Researcher: The target is the glutamate synthase alpha subunit C-terminal domain-containing protein from Bacillota, possibly one domain of the full protein.
Target sequence: MIITAGKRSFQELNNEIRGMLLSEDMIRVEDVNGQRYIGAALDKGKTIEIHGTPGNDMGAYLNGGNIEVYGNGQEAVGNTMGGGSVTIHGHVGDTLGYAMRDGDIFVEKRAGSRAGIHMKEFHELLPVVVIGGVAGAFLGEYMAGGILIVLGLDNSEKLPIVGPHCATGMHGGRIFIRGEVPQENISEHITAVKELDSRDTDELQRHVRAYCEKFGKSFDEIMSVPFTKLVPTTSRPYANLYTPN
Starting binder: SAEYFFEALEDFSKYVVEFLDSDDDDDKEEVRKKLEELKEELKSSPDKELYNVVSNFIDEEFS

Co-folded model of the target and the binder:
């Protein structure tokens, strides 16, 4: 079942999408040109395949559904999503995964500023964001939980893998960055960990493998570069690393 | 109506931002009241998905 977006308003387009999903489990939307809120609150068992560029708040409050984009996303992809999966075969704009609670987002290429802002985990709810390219400023700002991964692939412009003010206000979760992180870009009160334990390694590998499967990338090639983990600096992590005398 | 669904999305988005920008318990409690009001309005709506999303957010943040 195919819907053509074209020049239609986001209200008109989303009304047709929601209407078709009453009887269909999977739809394809073609010629998407900036319409807002595509896939908002999409429930488990439903899939939207998007061809073009969805507008802001694509997949907002996703509730277990699946969205796949053949094109670029804009701002606030996966805004406050509570489950499901978003896959983008392109770039995204700012605030990727704003206040994300659960589910996963896979971006093949770069993300803008403030990716992962306010991400939070709660009990079994564990949000995951994987960025294939480089990320902008304020990566993981105010992050309280979850997993944020930046691979830095296809960086012919030789941009820094993350921008300035990385992890500002971060107080939970973990950020995995492939390779070296420019120290001047890491915010105060953040610890860079180079030796990942087996839990970190298993976790990282699961999500990188998923990324590779979605975008046809080499897992072995990507994992041939060691990763740096960023976590909040607290007195408790250093206590765990030292044997008391 | 369809117009109501998008109005509710806009309201919820606004309240999530207000909640996350709030520094003190009184401000967060004011947002909680707005969220409960939105949830109550959504009970009479055919949009069960958005009702469940708002309800879950309240339970996760204010329980």
């Amino acid at each position: 079942m195919i819907i053509t977006a074209g020049k239609r308003s986001f209200q008109e387009l989303n009304n047709e999408i929601r209407g078709m999903l009453l009887s269909e489990d999977m739809i394809r939307v073609e010629d998407v040109n900036g319409q807002r809120y595509i896939g908002a609150a999409l429930d488990k068992g439903k899939t939207i395949e998007i061809h073009g560029t969805p507008g802001n708040d694509m997949g907002a409050y996703l509730n277990g559904g699946n969205i796949e984009v053949y094109g670029n996303g804009q701002e606030a992809v996966g805004n406050t999503m509570g489950g499901g999966s978003v896959t983008i075969h392109g770039h995204v704009g700012d605030t990727l995964g704003y206040a994300m609670r659960d589910g996963d987002i896979f971006v093949e290429k770069r993300a803008g500023s403030r990716a992962g802002i306010h991400m939070k985990e709660f009990h079994e709810l564990l949000p995951v964001v994987v960025i294939g390219g480089v990320a902008g400023a304020f990566l993981g700002e105010y992050m309280a939980g979850g997993i944020l991964i930046v691979l830095g692939l296809d960086n012919s412009e030789k941009l820094p893998i993350v921008g300035p003010h990385c992890a500002t206000g971060m107080h939970g979760g973990r950020i995995f960055i492939r390779g070296e992180v420019p120290q001047e870009n890491i915010s105060e009160h953040i610890t860079a960990v180079k030796e990942l334990d087996s839990r970190d390694t298993d976790e990282l590998q699961r999500h990188v493998r998923a990324y590779c499967e979605k975008f046809g990338k080499s897992f072995d090639e990507i994992m041939s570069v060691p990763f740096t983990k960023l976590v909040p600096t607290t007195s408790r992590p250093y206590a765990n690393l030292y044997t008391p005398n | 109506s369809a117009e109501y669904f998008f109005e509710a999305l806009e309201d919820f988005s606004k309240y999530v931002v207000e909640f996350l920008d709030s520094d003190d318990d009184d401000d967060k409690e004011e947002v909680r009241k707005k969220l409960e009001e939105l949830k109550e309005e959504l009970k009479s709506s055919p949009d069960k998905e958005l009702y469940n999303v708002v309800s879950n957010f309240i339970d996760e943040e204010f329980s």
The structures here, and every effect on binding we discuss, come from a structure prediction model, not from a laboratory test. The first candidate carries A2G + F5L + L9V + D47Q, with three edits on the binder's first helix and D47Q in a loop. Is it a weaker or stronger partner for the target than the starting design?

Modeller: Weaker, by the prediction, so the starting design stays the current lead. There, binder F5 lies against target R18, L9 sits among Y37, A40 and Y61, D47 forms a salt bridge with R18, and A2 only grazes N15. With the edits, the model finds no placement it trusts, so there are no new contacts to read. One plausible factor is that Q47 has no charge to pair with R18, but four edits came together and none can be singled out.

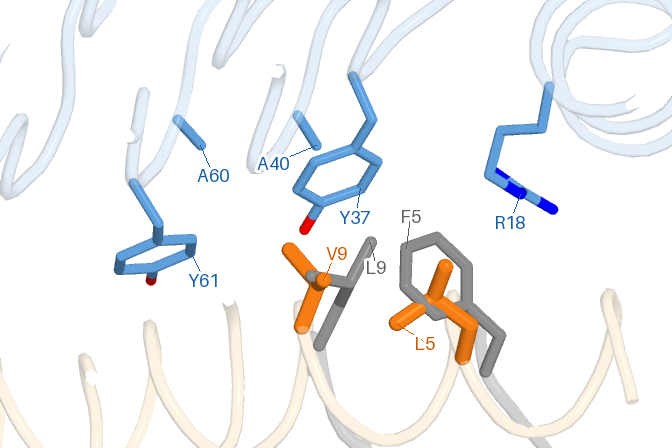
Close-up of the L9V and F5L edits near target R18, Y37, A40, A60 and Y61, with old side chains in gray, new ones in orange and target residues in blue. In every panel, a dashed line is a polar contact in that particular model; the text counts only contacts that most of the models share.

Researcher: Next is E60Q, on the third helix. True or false: it makes the binder a weaker binder of the target.

Modeller: False; it is predicted to bind better, and E60Q is carried forward. In the starting design E60 makes only loose contact with target R101, K120, F122 and L125. Q60 settles against L125. Perhaps an uncharged side chain sits more easily beside that greasy leucine, though giving up a negative charge near R101 and K120 could have been expected to cost something. The contacts explain this only in part.

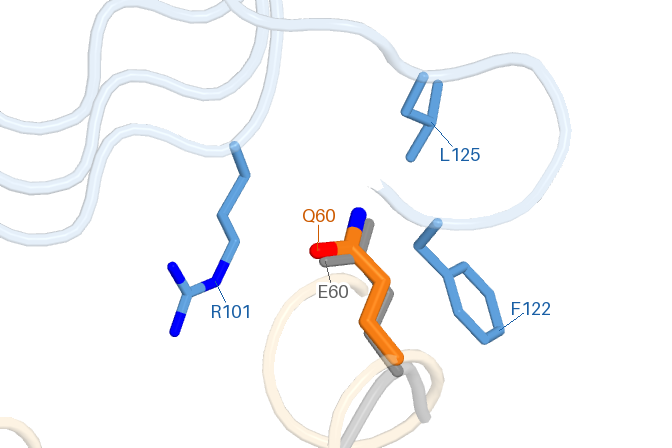
Close-up of the E60Q edit with target R101, F122 and L125.

Researcher: Now S13V, in the middle of the first helix. What consequence does it have for the binding of the binder to the target?

Modeller: Binding becomes much weaker in the prediction, and the edit is dropped. S13 lightly touches target Y61 and N79. V13 packs on Y61, and its backbone hydrogen-bonds to the same residue, so the local contact actually grows. Elsewhere, binder E10 loses its hydrogen bond to Y37. A likely drawback is that valine's side chain cannot hydrogen-bond at all, in a spot with polar neighbours.

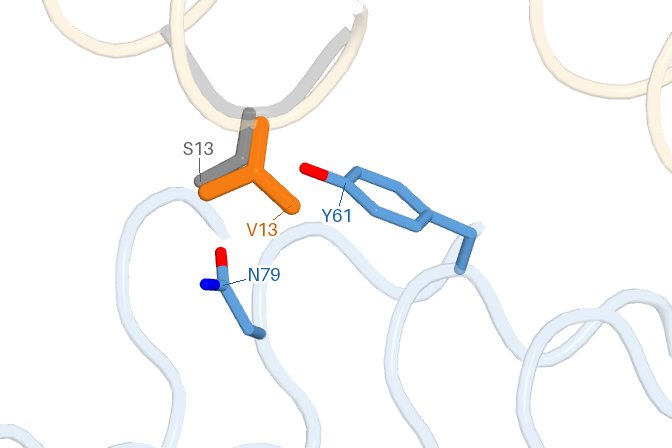
Close-up of the S13V edit with target Y61 and N79.

Researcher: Take L9F, one turn earlier on that helix. Is this candidate a weaker or stronger partner for the target?

Modeller: Much weaker, the model suggests, and L9 stays. Both leucine and phenylalanine pack on target Y37, A40 and Y61, so the list of neighbours doesn't change. What changes is the binder's position: it shifts on the target, and E10 again loses its hydrogen bond to Y37. My inference is that the larger ring is too bulky for the space leucine fills.

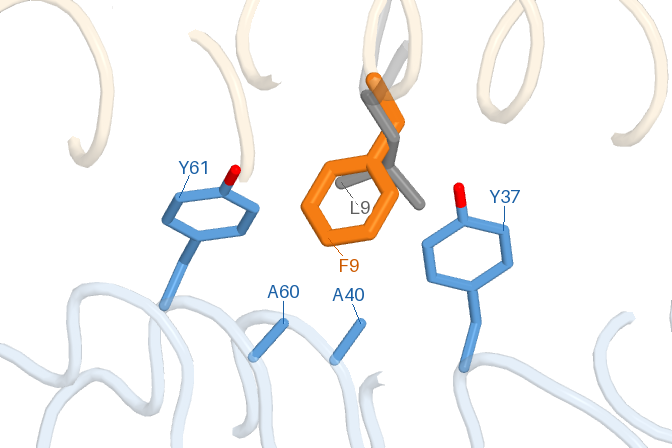
Close-up of the L9F edit with target Y37, A40, A60 and Y61.

Researcher: True or false: V53Q, on the third helix, makes the binder a weaker binder of the target.

Modeller: False; the predicted binding improves by a large margin, and V53Q joins E60Q in the current lead. V53 packs on target Y61 and N63. Q53 keeps both contacts and adds a hydrogen bond to N63, which a valine side chain can't offer; that probably helps. Around it, the backbones of L9 and S13 now hydrogen-bond to Y61, and E49 packs on A41. In exchange, F57 loses its contact with T80, and Q60 its contact with L125.

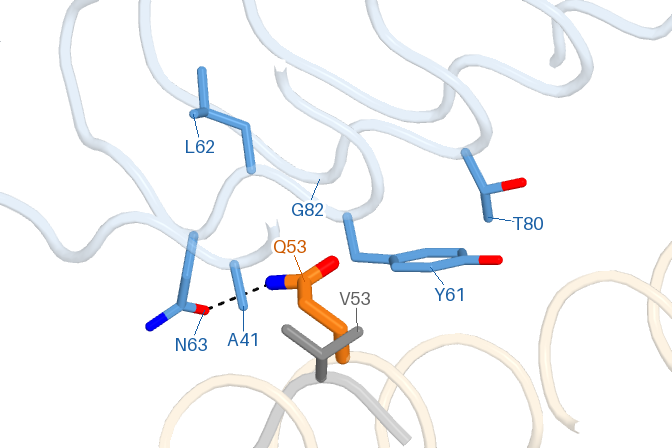
Close-up of the V53Q edit with target A41, Y61, L62, N63, T80 and G82.

Researcher: The next candidate combines L20Q + E49N + Q53T + E61Y, the first on helix one and the rest on helix three. What consequence does this have for the binding of the binder to the target?

Modeller: Binding is predicted to become far weaker, and all four are dropped. L20 had packed on target Y98 and H118, while Q20 only brushes A99 and K120. T53 still packs on Y61 but loses N63 altogether. N49 keeps A41 and gives up D43 and N63. E61 had salt bridges with R101 and K120, and Y61 of the binder merely packs on R101. Losing that charge pairing is a reasonable suspect, but the set doesn't show which edit matters most.

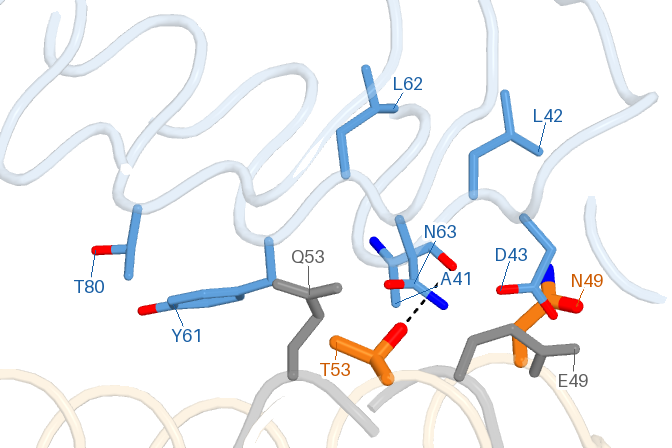
Close-up of the Q53T and E49N edits with target A41, L42, D43, Y61, L62, N63 and T80.

Researcher: What about L20F alone? Is it a weaker or stronger partner for the target?

Modeller: Much weaker, as predicted, so L20 remains for now. L20 packs on target Y98 and H118; F20 packs on A99 and H118 instead. Farther off, E61 loses its salt bridge with R101, and the L9 backbone loses its hydrogen bond to Y61. Q53 and Q60 both gain hydrogen bonds to R101, which evidently doesn't make up for it in the model. An aromatic residue isn't out of place beside Y98 and H118, so the size of the drop is not well explained.

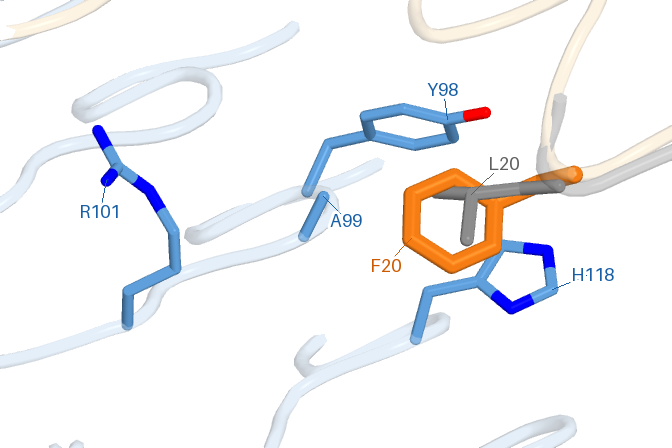
Close-up of the L20F edit with target Y98, A99, R101 and H118.

Researcher: E49Q, at the start of helix three, removes a negative charge that sits close to target D43. True or false: it makes the binder a weaker binder of the target.

Modeller: True, it becomes much weaker in the prediction, and E49 stays. That is surprising, since removing one of two like charges should ease repulsion. Q49 still packs on A41 and D43 but no longer on N63, and the L9 backbone loses its hydrogen bond to Y61. Q53 gains one to the backbone of L62. These changes don't account for so large a loss.

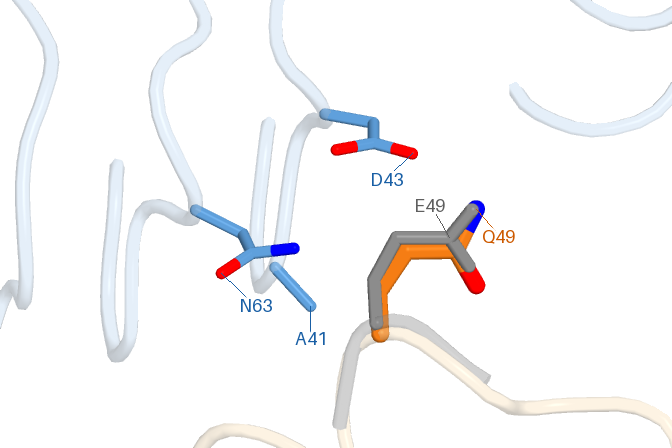
Close-up of the E49Q edit with target A41, D43 and N63.

Researcher: Another combination: E10D + Q53R + Q60R + E61F, with E10D on helix one and the others on helix three. What consequence does it have for the binding of the binder to the target?

Modeller: Binding is expected to be far weaker, and the current lead is unchanged. In that lead, E10 pairs with target R36 and hydrogen-bonds to Y37, Q53 holds N63, Q60 packs on R101 and F122, and E61 bridges R101 and K120. With the edits, the model gives no dependable placement. Swapping a negative charge for phenylalanine and adding arginine near R101 and K120 probably suits this positive patch badly, but no single edit can be blamed.

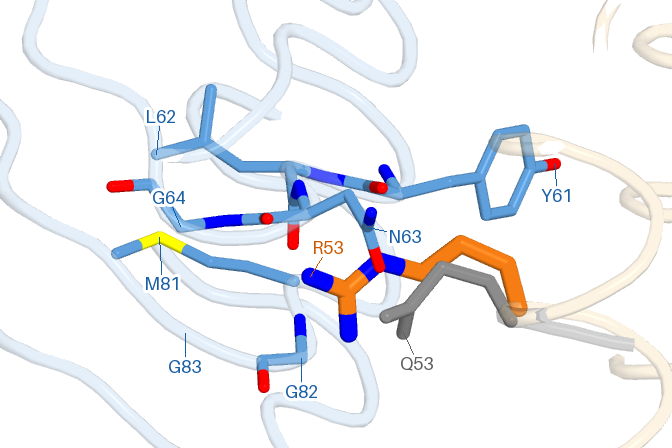
Close-up of the Q53R edit, laid onto the earlier design's pose, with target Y61, L62, N63, G64, M81, G82 and G83.

Researcher: This candidate has S13Q + L20F + D47E + E49A, so L20F returns in new company. Is it a weaker or stronger partner for the target?

Modeller: Stronger, according to the model, and all four edits are carried forward. Q13 hydrogen-bonds to target R36, Y37 and D57, while its backbone keeps the bond to Y61 that S13 had. F20 now packs on Y98 as well as A99 and H118. E47 preserves the salt bridge with R18, and A49 keeps A41 and N63 without a charge near D43. There are losses too: the L9 backbone bond to Y61, the E10 bond to Y37, and V17's packing on Y98. The longer polar side chain at 13 is a likely contributor, but the gain belongs to the set.

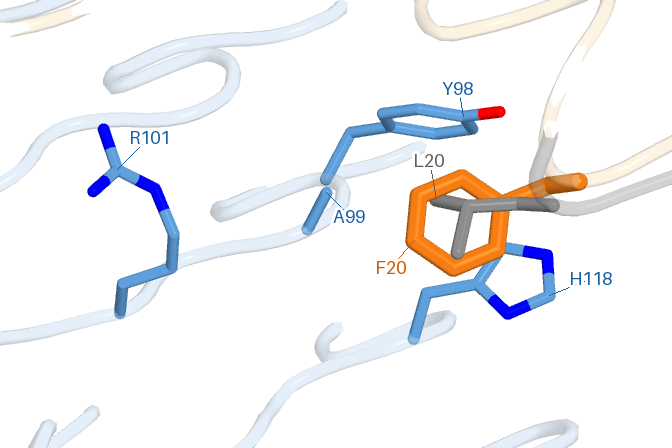
Close-up of the L20F edit with target Y98, A99, R101 and H118.

Researcher: True or false: V17K, on the first helix, makes the binder a weaker binder of the target.

Modeller: False; its predicted binding barely shifts, and V17 is kept. Valine and lysine alike make only slight contact with target Y98. A side chain that does so little there probably has little to lose when it changes.

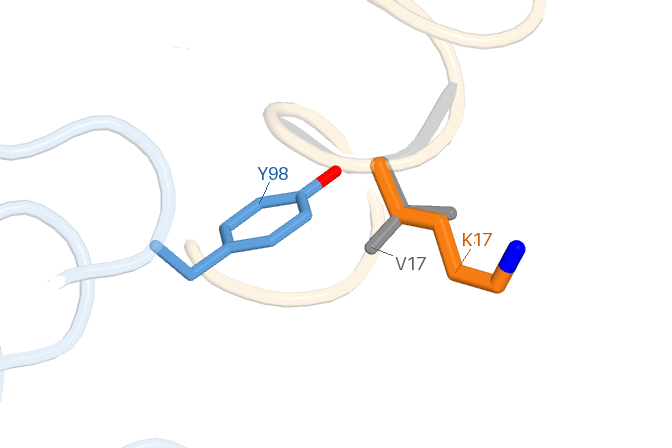
Close-up of the V17K edit with target Y98.

Researcher: Back to position 9, with L9E. What consequence does it have for the binding of the binder to the target?

Modeller: Binding becomes far weaker in the prediction, and the edit is dropped. L9 packs on target Y37, A40 and Y61. With E9, the model can't place the binder with any confidence. A charged side chain is presumably a poor substitute for a greasy one in that largely nonpolar setting.

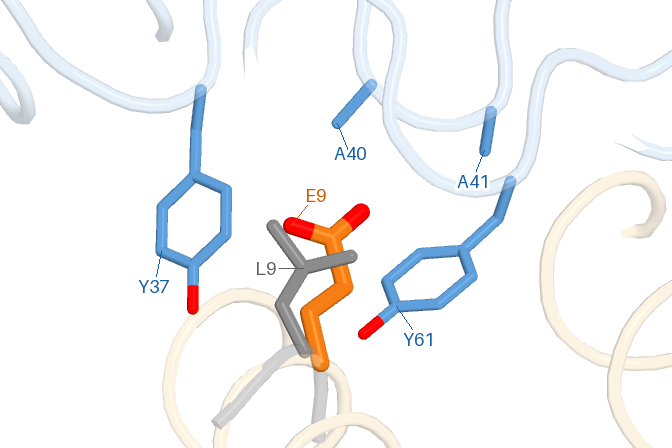
Close-up of the L9E edit, laid onto the earlier design's pose, with target Y37, A40, A41 and Y61.

Researcher: Then F6A + E10S on helix one, with N56D + Q60R on helix three. Is this candidate a weaker or stronger partner for the target?

Modeller: Much weaker, it is predicted, so none of these edits is kept. In the current lead, F6 packs on target F10, Q11 and N14, E10 on Y37, and Q60 on F122 with hydrogen bonds to R101 and K120. N56 just grazes R101. The edited binder has no placement the model trusts. Shrinking F6 to alanine removes a large packing surface, which may well hurt, but the edits weren't separated.

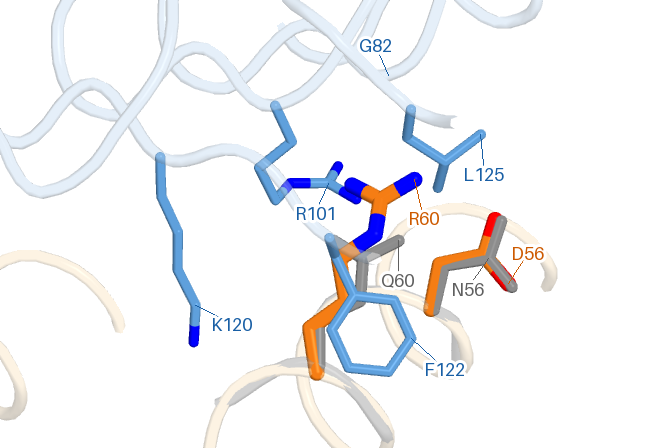
Close-up of the Q60R and N56D edits, laid onto the earlier design's pose, with target G82, R101, K120, F122 and L125.

Researcher: E10D on its own, then. True or false: it makes the binder a weaker binder of the target.

Modeller: False; predicted binding stays about level, and E10 is retained. E10 packs on target Y37. D10 forms a salt bridge with R36 and a hydrogen bond to Y37, but Q13 loses its own hydrogen bond to Y37. The gain and the loss may roughly cancel.

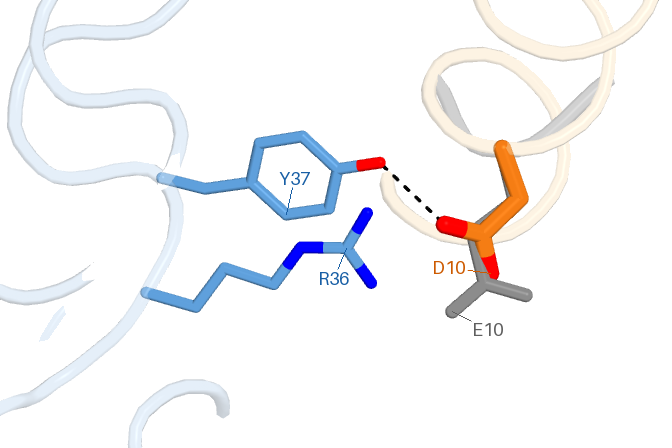
Close-up of the E10D edit with target R36 and Y37.

Researcher: What consequence does Y51E, on helix three, have for the binding of the binder to the target?

Modeller: Essentially none in the prediction, and Y51 stays. Neither side chain has a lasting contact with the target, so even a change from aromatic to charged has little there to disturb.

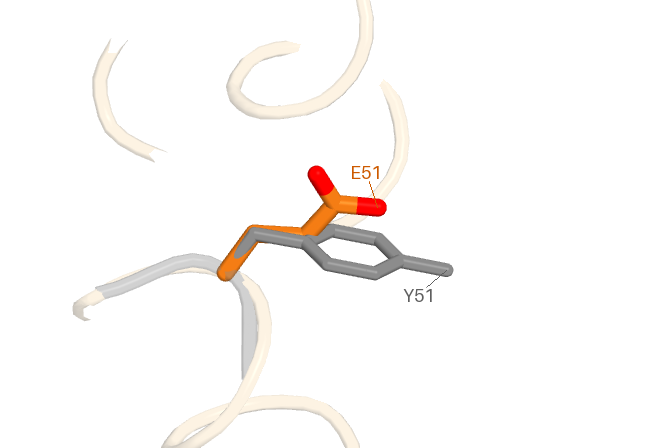
Close-up of the Y51E edit, where no target residue is close enough to be drawn.

Researcher: And F6Y, near the start of helix one: a weaker or stronger partner for the target?

Modeller: Apparently neither, on the model's reading, so F6 is kept. Y6 still packs on target F10, Q11 and N14, and also reaches N15. It adds hydrogen bonds to N15 and to the backbones of Q11 and N15, while F20 loses its packing on Y98. The ring is preserved, which may be what counts most; the extra bonds bring no predicted benefit.

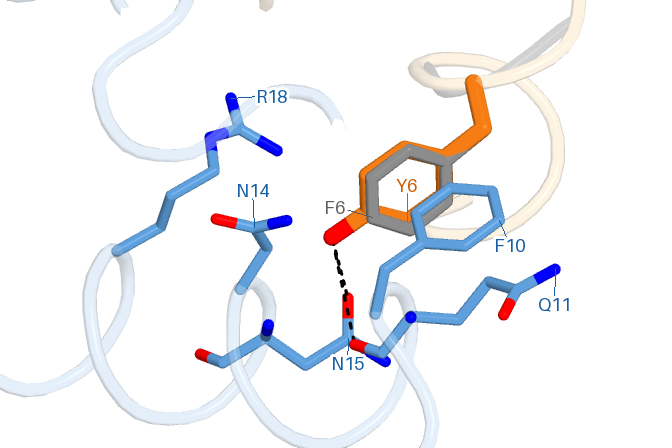
Close-up of the F6Y edit with target F10, Q11, N14, N15 and R18.

Researcher: S63G alters the binder's final residue, in a loose tail. True or false: it makes the binder a weaker binder of the target.

Modeller: False; the predicted binding hardly moves, and S63 stays. The serine only skims target F122, and the glycine has no steady contact, so little is at stake.

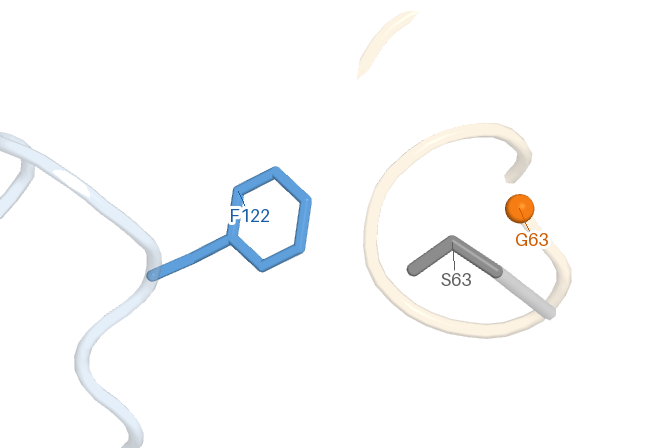
Close-up of the S63G edit with target F122.

Researcher: Which design is the overall best, then?

Modeller: The one carrying E60Q, V53Q and the set S13Q + L20F + D47E + E49A. It is predicted to bind far better than the starting design.
Final binder: SAEYFFEALEDFQKYVVEFFDSDDDDDKEEVRKKLEELKEELKSSPEKALYNQVSNFIDQEFS

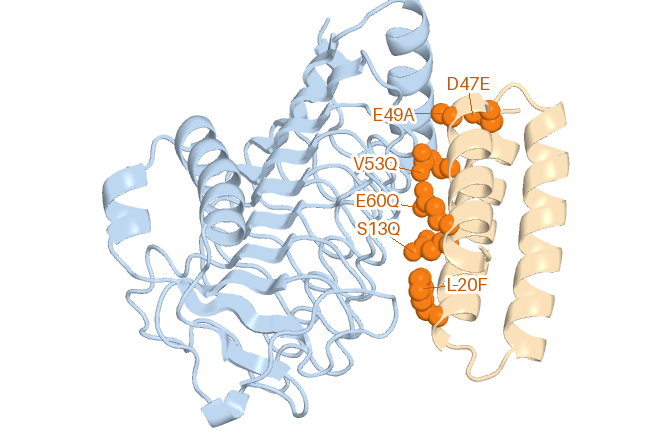
The whole final complex, with the target in pale blue, the binder in pale orange and the side chains that differ from the start as orange spheres.

Researcher: What does this target want from a binder?

Modeller: On helix one, the predictions favor leucine at 9, against target Y37, A40 and Y61: phenylalanine and glutamate each do much worse alone. They accept phenylalanine or tyrosine at 6, beside F10, Q11 and N14. Position 10 takes either acid near R36 and Y37. At 13, valine fares badly, while glutamine does well within a set, reaching R36, Y37 and D57. Phenylalanine at 20, by Y98 and H118, depends on context: poor alone, acceptable in the winning set.

In the loop, an acid at 47 pairs with R18, and the one set that removed that charge did worse. On helix three, glutamine at 53 is the clearest single gain, holding N63 while packing on Y61. Alanine at 49 works in its set, whereas glutamine there does poorly for reasons the contacts leave open. Near R101 and K120, the predictions favor glutamine at 60 and keep the acid at 61. Arginine at 60 and aromatics at 61 appear only in failing combinations, so avoiding them is sensible but not proven. Positions 17, 51 and 63 matter little to the predicted binding, at least for the edits tried.